Designing a minibinder for a Kurthia effector binding domain protein

The target is a protein from Kurthia containing a bacterial transcription activator effector binding domain, and the sequence used may cover only one domain. Its site combines an N-terminal strand with a neighboring surface of helix, loop and strand residues.

Target sequence: MYVRIENHHGFIIKGFRSQIVGLEDFSRARKKLLNSLDKININPRVTYGVILSPQSDMLTVEAYIAGIIGNSSMTLNGMQEVLISSGRYVIASMGNETYDVFELLTSLRDAAFFRFRQAPIVEKYIRNTETGECDIELWVPIE

Starting minibinder, 63 residues: MSYILEVERLPSGRLRFSLRRADSDEPVAIYESEDTPDEIAIVLGIISYLYKGADIRIVILEN

In silico complex, binder last:
Amino acid sequence: MYVRIENHHGFIIKGFRSQIVGLEDFSRARKKLLNSLDKININPRVTYGVILSPQSDMLTVEAYIAGIIGNSSMTLNGMQEVLISSGRYVIASMGNETYDVFELLTSLRDAAFFRFRQAPIVEKYIRNTETGECDIELWVPIE
Amino acid sequence: MSYILEVERLPSGRLRFSLRRADSDEPVAIYESEDTPDEIAIVLGIISYLYKGADIRIVILEN
Repeated sequence: MYVRIENHHGFIIKGFRSQIVGLEDFSRARKKLLNSLDKININPRVTYGVILSPQSDMLTVEAYIAGIIGNSSMTLNGMQEVLISSGRYVIASMGNETYDVFELLTSLRDAAFFRFRQAPIVEKYIRNTETGECDIELWVPIE
Repeated sequence: MSYILEVERLPSGRLRFSLRRADSDEPVAIYESEDTPDEIAIVLGIISYLYKGADIRIVILEN
């Protein structure tokens, strides 16, 4: 596991909004994104998952947006835009290993030596063309 | 369980924290931050929580 603290410029994600009831819903949302993009011959190396939570409870998932970097010329029916805020992030790189997002977020919250920003938590999936596996980063917005 | 946290200043001026078991040369985790009290406290806080109850010796690496 590699953890870094970095400042990043903001950017826009375009994607499909889903409700999350269980852990399998994250995978289902991502498959929906990839299937929808495949129909228009888009095979992105990088995809994102944007975790939207109530203002006071980052462990409650209100919604999840599976998407890609937005550009102004591409929009599929049903896509929404979400702004990933500029600022400081704790970025945890887990490589290609499966992880429990809620367990990791709980651990980071309980570490309690920083303040979370009121901004979405971001998953970044980077496809490794040599292995076909995804390297996973979790971006946690901090003050 | 006994760990060693090796702290190194990178050429960029940032800090690298390599956590390894005392009986291993392979790091189990790597942390990177700016060399500021605030970010150092964040890194040490995460490590202290994740490895609560472990014996951790801090070693500052020179060039």

Every structure and outcome here reflects a computed view of the interface, with nothing measured at the bench. Residues belong to the binder unless marked as the target's.

At the start, the binder's third strand pairs with the target's N-terminal strand: I30 and E32 form backbone hydrogen bonds with target M1, V3 and I5. The binder's helix covers the adjoining surface, from target R88 past F114 to S107. Each candidate is made from the best design so far and compared with it.

1. The swap I42F is strongly disfavored by the calculation. I42 sits on the helix and rests against target I5 and F114, whereas the phenylalanine variant has no reliable placement on the target. Both side chains are hydrophobic, so the likely problem is the size or shape of the ring.

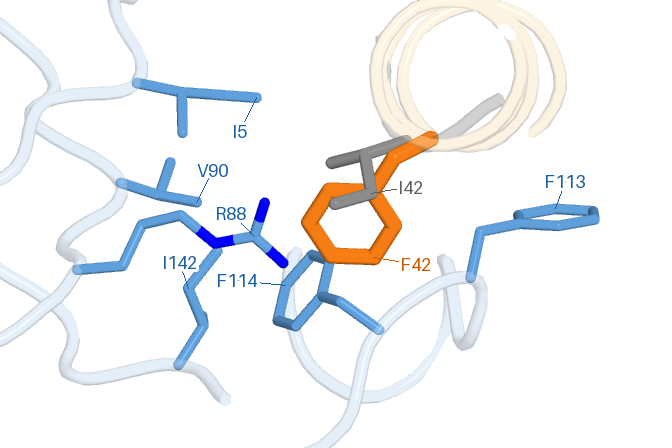
I42F overlaid on the earlier pose near target I5 and F114, with the old side chain gray, the new one orange and target residues blue. Dashes in these pictures mark polar contacts in a single prediction; the text goes by what most predictions agree on, which may be fewer bonds.

2. With R14Y and E39Y, predicted binding is greatly reduced. R14, on the second strand, hydrogen bonds to the backbone of target I5, while the helix residue E39 lies against target I5 and forms a salt bridge with target R88. Tyrosine cannot keep that charge pair, but either swap could explain why the modelled complex becomes uncertain.

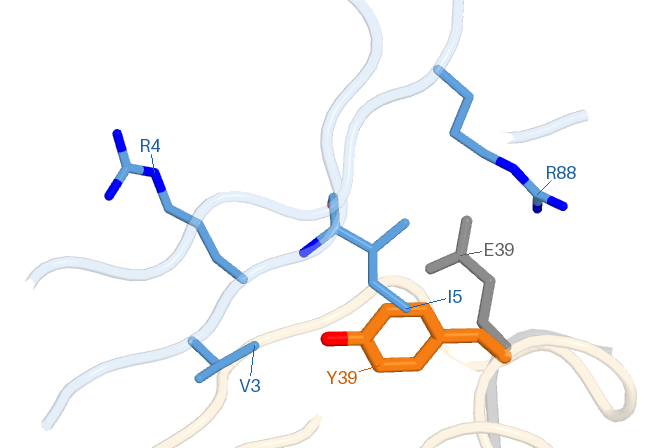
E39Y overlaid on the earlier pose, beside target I5 and R88.

3. A candidate carrying V43D and G45I is predicted to bind much worse. On the helix, V43 grazes target I5, and G45 lies just within reach of target A111 and F113. No dependable arrangement emerges afterward. A charge beside a hydrophobic surface and bulk in place of glycine are both plausible causes.

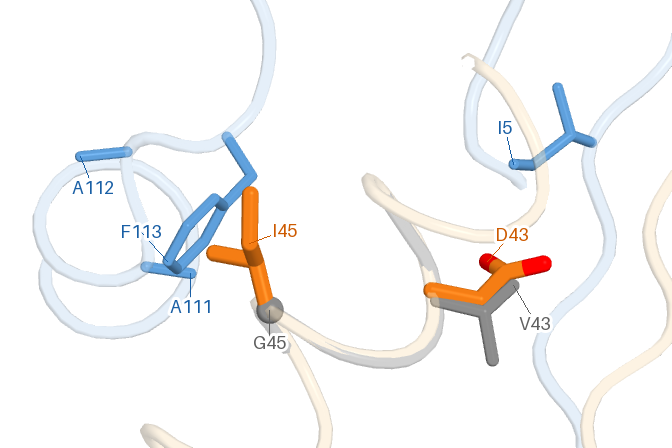
G45I and V43D overlaid on the earlier pose, with target I5, A111 and F113.

4. I42W sharply reduces predicted binding. Isoleucine's fit against target I5 and F114 gives way to an uncertain placement. Together with the phenylalanine result, this suggests that the space suits a branched aliphatic side chain and cannot hold an aromatic ring.

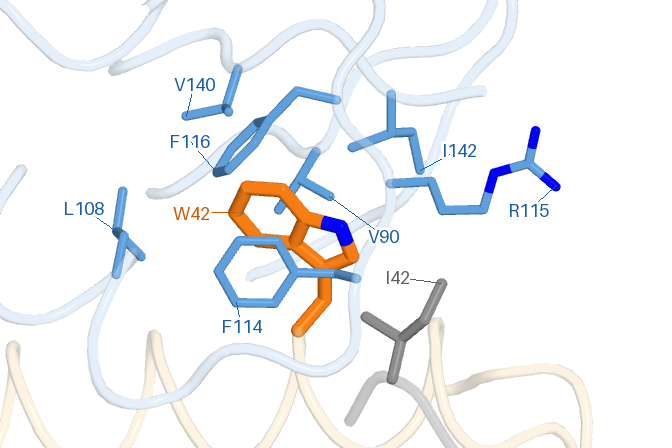
I42W with target V90, L108, F114 and I142.

5. For D38E, the calculation predicts far worse binding. D38, on the helix, forms a salt bridge with target R88. Glutamate keeps the charge and adds only one methylene group, yet the binder no longer settles convincingly. Reach may matter here, although the contacts do not explain so large an effect.

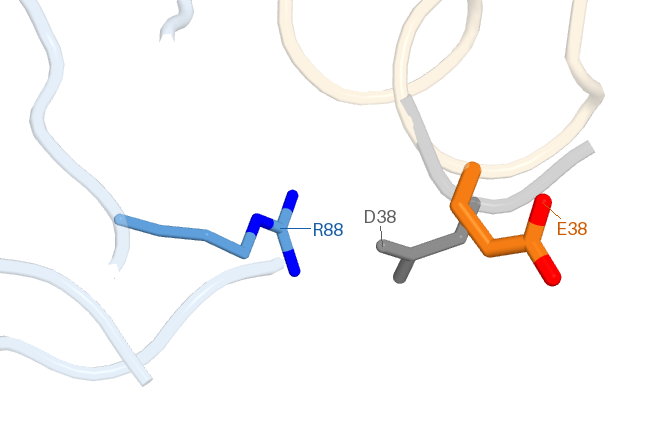
D38E with target R88.

6. Together, A29L and E32R are heavily disfavored by the calculation. In the third strand, A29 only brushes target M1, while E32 hydrogen bonds to target Y2 and lies against target R4. The candidate's position is unresolved. Repulsion between the new arginine and target R4 is plausible, but the leucine may also contribute.

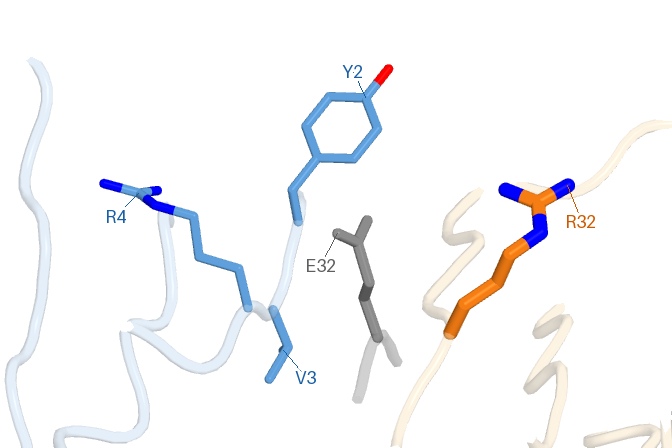
E32R with target Y2, V3 and R4.

7. Combining I30E with G45A reduces predicted binding. I30 pairs with the target strand and leans on the ring of target Y2, a contact that glutamate probably suits less well. Alanine adds a methyl group near target A111 and F113. The resulting complex is uncertain, and neither swap can be singled out.

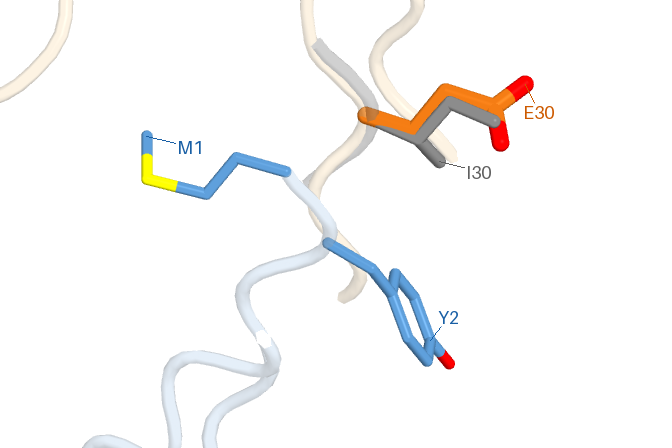
I30E overlaid on the earlier pose, near target M1 and Y2.

8. With R14W and E32M, the design is predicted to bind far worse. The swaps replace the polar residues that hydrogen bond to the backbone of target I5 and to target Y2, respectively, and leave no trustworthy docking. Hydrophobic side chains may serve poorly along this part of the strand pairing.

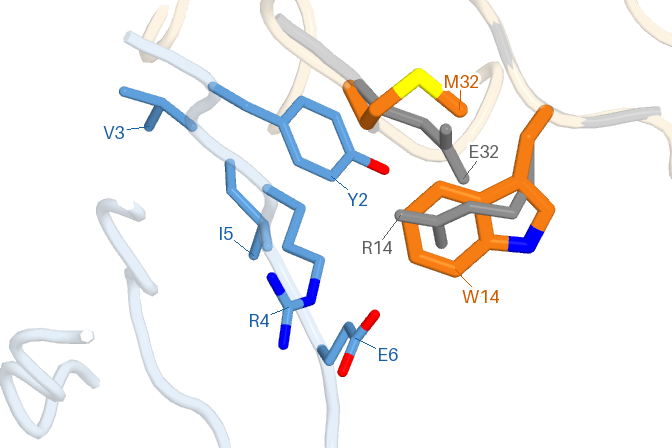
E32M and R14W overlaid on the earlier pose, along target Y2 to E6.

9. The pair E39F and Y49F is strongly disfavored by the calculation. The first removes a salt bridge to target R88, and the second takes the hydroxyl off a helix residue lying against target S107, D110 and A111. The binder's placement becomes doubtful. The lost charge is a reasonable suspect, though this candidate does not isolate it.

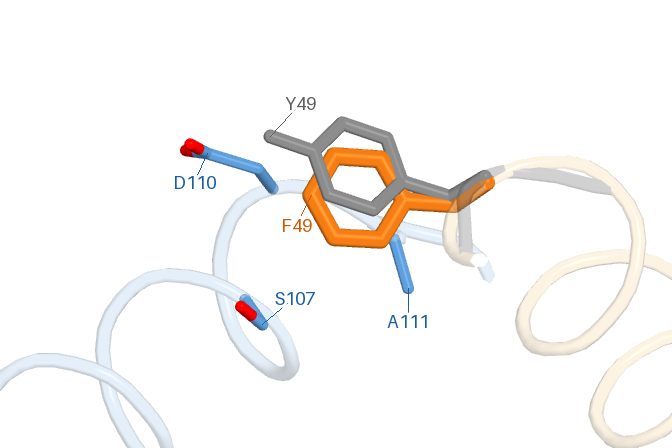
Y49F overlaid on the earlier pose, against target S107, D110 and A111.

10. G45V alone is predicted to bind worse. Glycine makes only glancing contact with target A111 and F113, but adding valine unsettles the modelled complex. Since the candidates containing alanine or isoleucine here also lose ground, the helix may need glycine to approach the target closely.

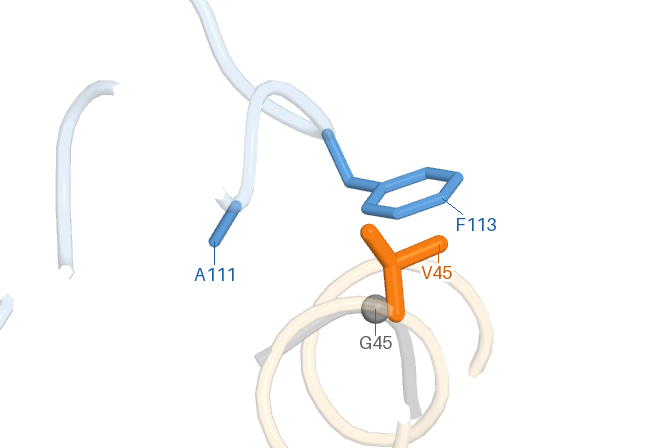
G45V overlaid on the earlier pose, by target A111 and F113.

11. When E39D accompanies Y51F, predicted binding is reduced. Aspartate shortens the acid that reaches target I5 and R88, while Y51 sits in a loop with no consistent target contact. The new arrangement is too uncertain to interpret, so the shorter reach is only a possible cause.

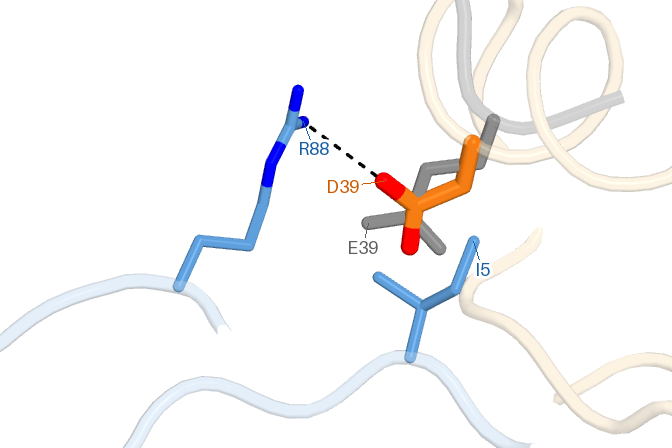
E39D with target I5 and R88.

12. Pairing E39D with L50E lowers predicted binding greatly. Besides shortening the same acid, this puts a charge at a helix position that skims target M1 and S107, and no clear binding mode remains. The steeper drop than in candidate 11 hints that position 50 prefers a nonpolar side chain. The starting design is still the best design so far.

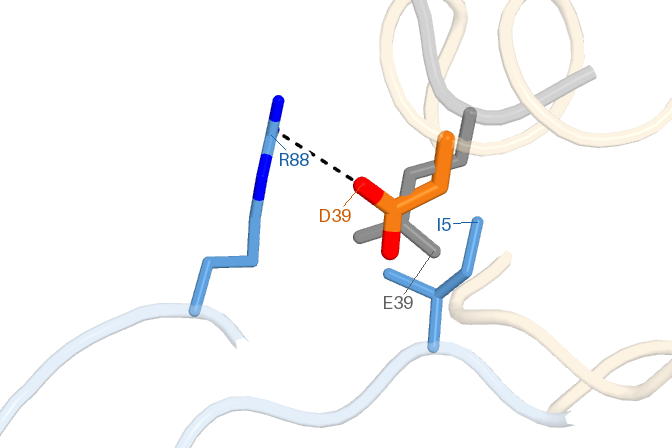
E39D beside target I5 and R88.

13. Y49F with L50F is favored by the calculation. F49 keeps tyrosine's contacts with target S107, D110 and A111, so the hydroxyl appears dispensable. F50 now rests against target M1, L104 and S107, where leucine made little contact. The broader hydrophobic surface may explain the gain, although the swaps are not separated. Both are carried forward.

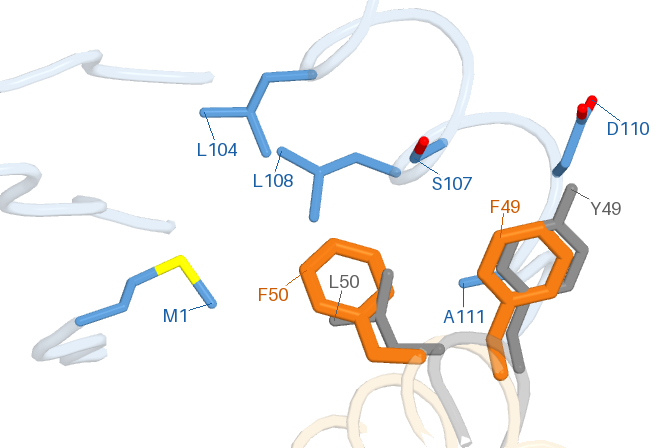
Y49F and L50F with target M1, L104, S107, D110 and A111.

14. Adding A41R improves predicted binding. This helix position only grazes target F113, before and after. Elsewhere, I46 loses its contact with target L108, and F50 loses those with target M1 and L104, so the contacts do not account for the gain. The swap joins the best design so far.

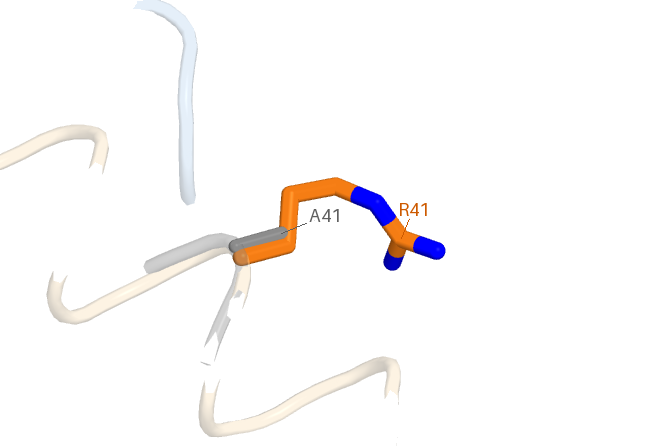
A41R, with no target residue close enough to draw.

15. The I46Y candidate is predicted to bind much worse. On the helix, I46 now lightly touches target V90 and F114, whereas tyrosine lies against target V3. As at position 42, a ring may be too bulky for the space, and its hydroxyl may be poorly accommodated among hydrophobic neighbors.

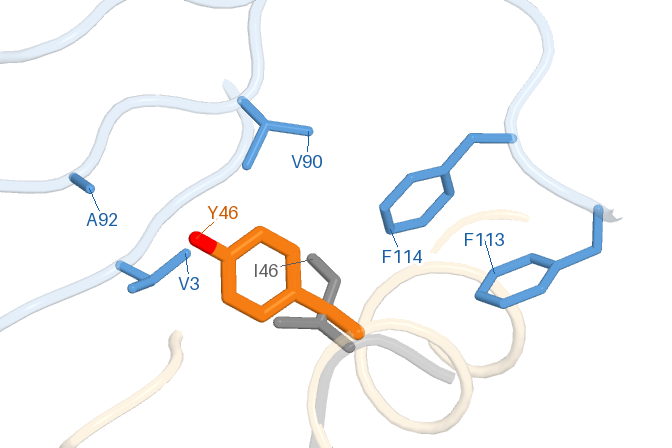
I46Y with target V3, V90, F113 and F114.

16. R14K together with E32D is strongly disfavored by the calculation. Both swaps preserve charge but alter the residues that hydrogen bond to target I5 and Y2, and the binder cannot be placed with confidence. Lysine lacks arginine's reach and its broad array of donors, which may matter for bonding to the target backbone.

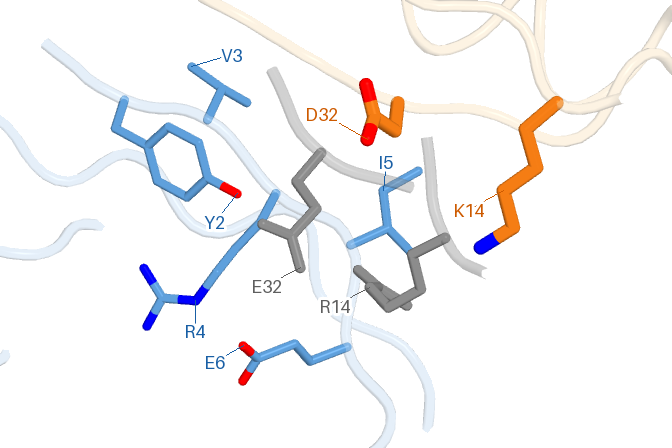
E32D and R14K along target Y2 to E6.

17. On its own, E39D reduces predicted binding. Aspartate retains both the contact with target I5 and the salt bridge to target R88, and F50 even gains contact with target M1 and S107. These contacts leave the drop unexplained, though the shorter acid may make the same interactions with poorer geometry.

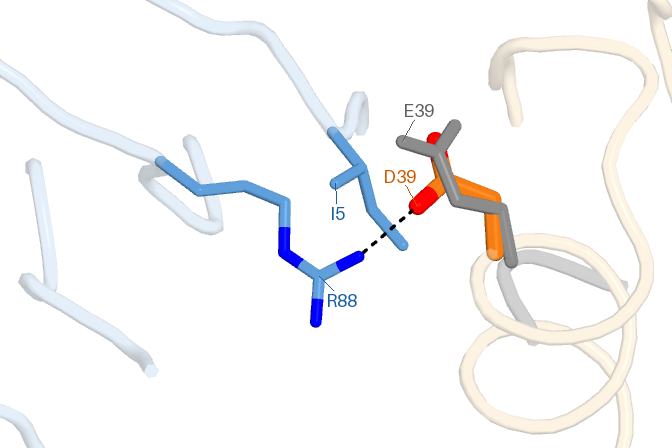
E39D near target I5 and R88.

18. With Y31F and E39D, predicted binding is essentially unchanged. In the third strand, Y31 lies against target V3, and F31 reaches target M1 as well. D39 keeps glutamate's partners, while A29, S33 and F50 gain contact with target M1, I5 and S107, respectively. Y31F may offset the cost of E39D, but neither swap is kept.

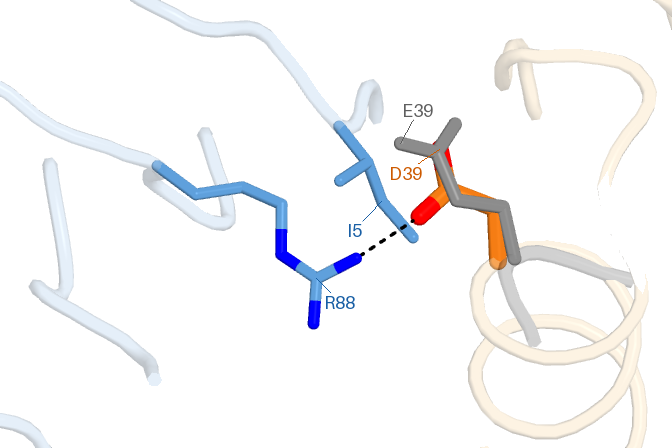
E39D alongside target I5 and R88.

19. The candidate with E32D and S33F is predicted to bind better. D32 preserves glutamate's contacts with target Y2 and the backbone pairing with target V3 and I5. Next along the strand, F33 presses against target I5, which serine only brushed, and V28 gains a backbone hydrogen bond with target M1. Added hydrophobic contact and longer strand pairing may both help, though neither swap is tested alone. Both are kept, and the tolerance of E32D here points toward R14K as the problem in candidate 16.

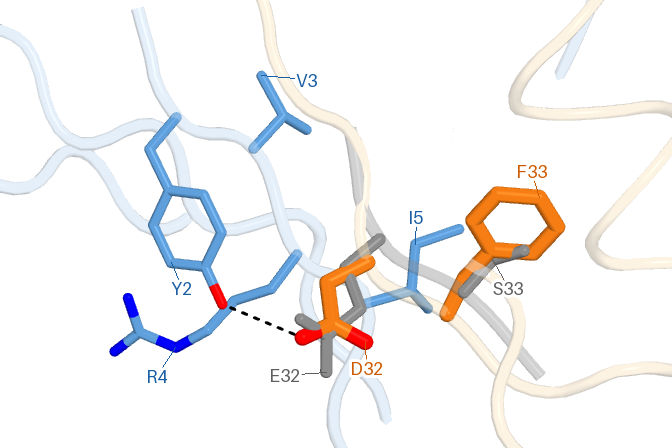
E32D and S33F with target Y2, V3, R4 and I5.

The best design overall is candidate 19, which carries E32D, S33F, A41R, Y49F and L50F. It is predicted to bind far better than the start, and its interface is modelled with confidence.

Final sequence: MSYILEVERLPSGRLRFSLRRADSDEPVAIYDFEDTPDEIRIVLGIISFFYKGADIRIVILEN

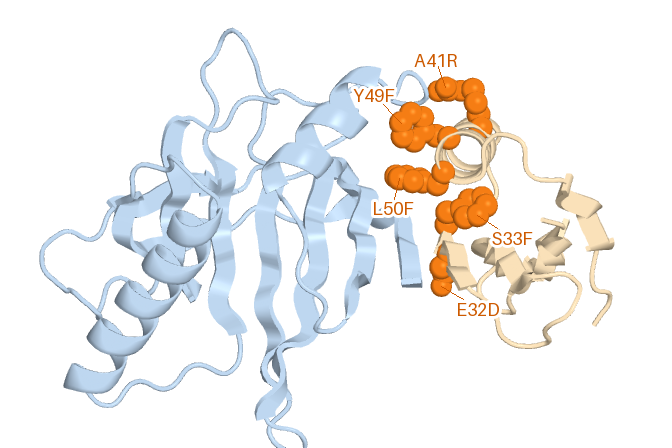
The final complex, with the target pale blue, the binder pale orange and side chains that differ from the start as orange spheres.

Against this target, the predictions favor a binder strand that pairs with target M1, V3 and I5 through the backbone at positions 28, 30 and 32. Its side chains complete the fit: isoleucine at 30 and an acid at 32 meet target Y2, and aromatic rings at 31 and 33 cover target V3 and I5. Arginine at 14 bonds to the target backbone nearby.

On the helix, the predictions favor aspartate at 38 and glutamate at 39 facing target R88, and isoleucines at 42 and 46 against target I5, F113 and F114. Phenylalanine at 49 covers target S107, D110 and F113. The favored design also has arginine at 41 and phenylalanine at 50, although neither is a main contact in the final model.

The calculation argues most directly against aromatic rings at 42, tyrosine at 46, valine in place of G45, and changing the length of the acids at 38 or 39. Less certainly, because the swaps come in pairs, it argues against replacing R14, removing the acid at 32 or 39, and adding one at 30, 43 or 50.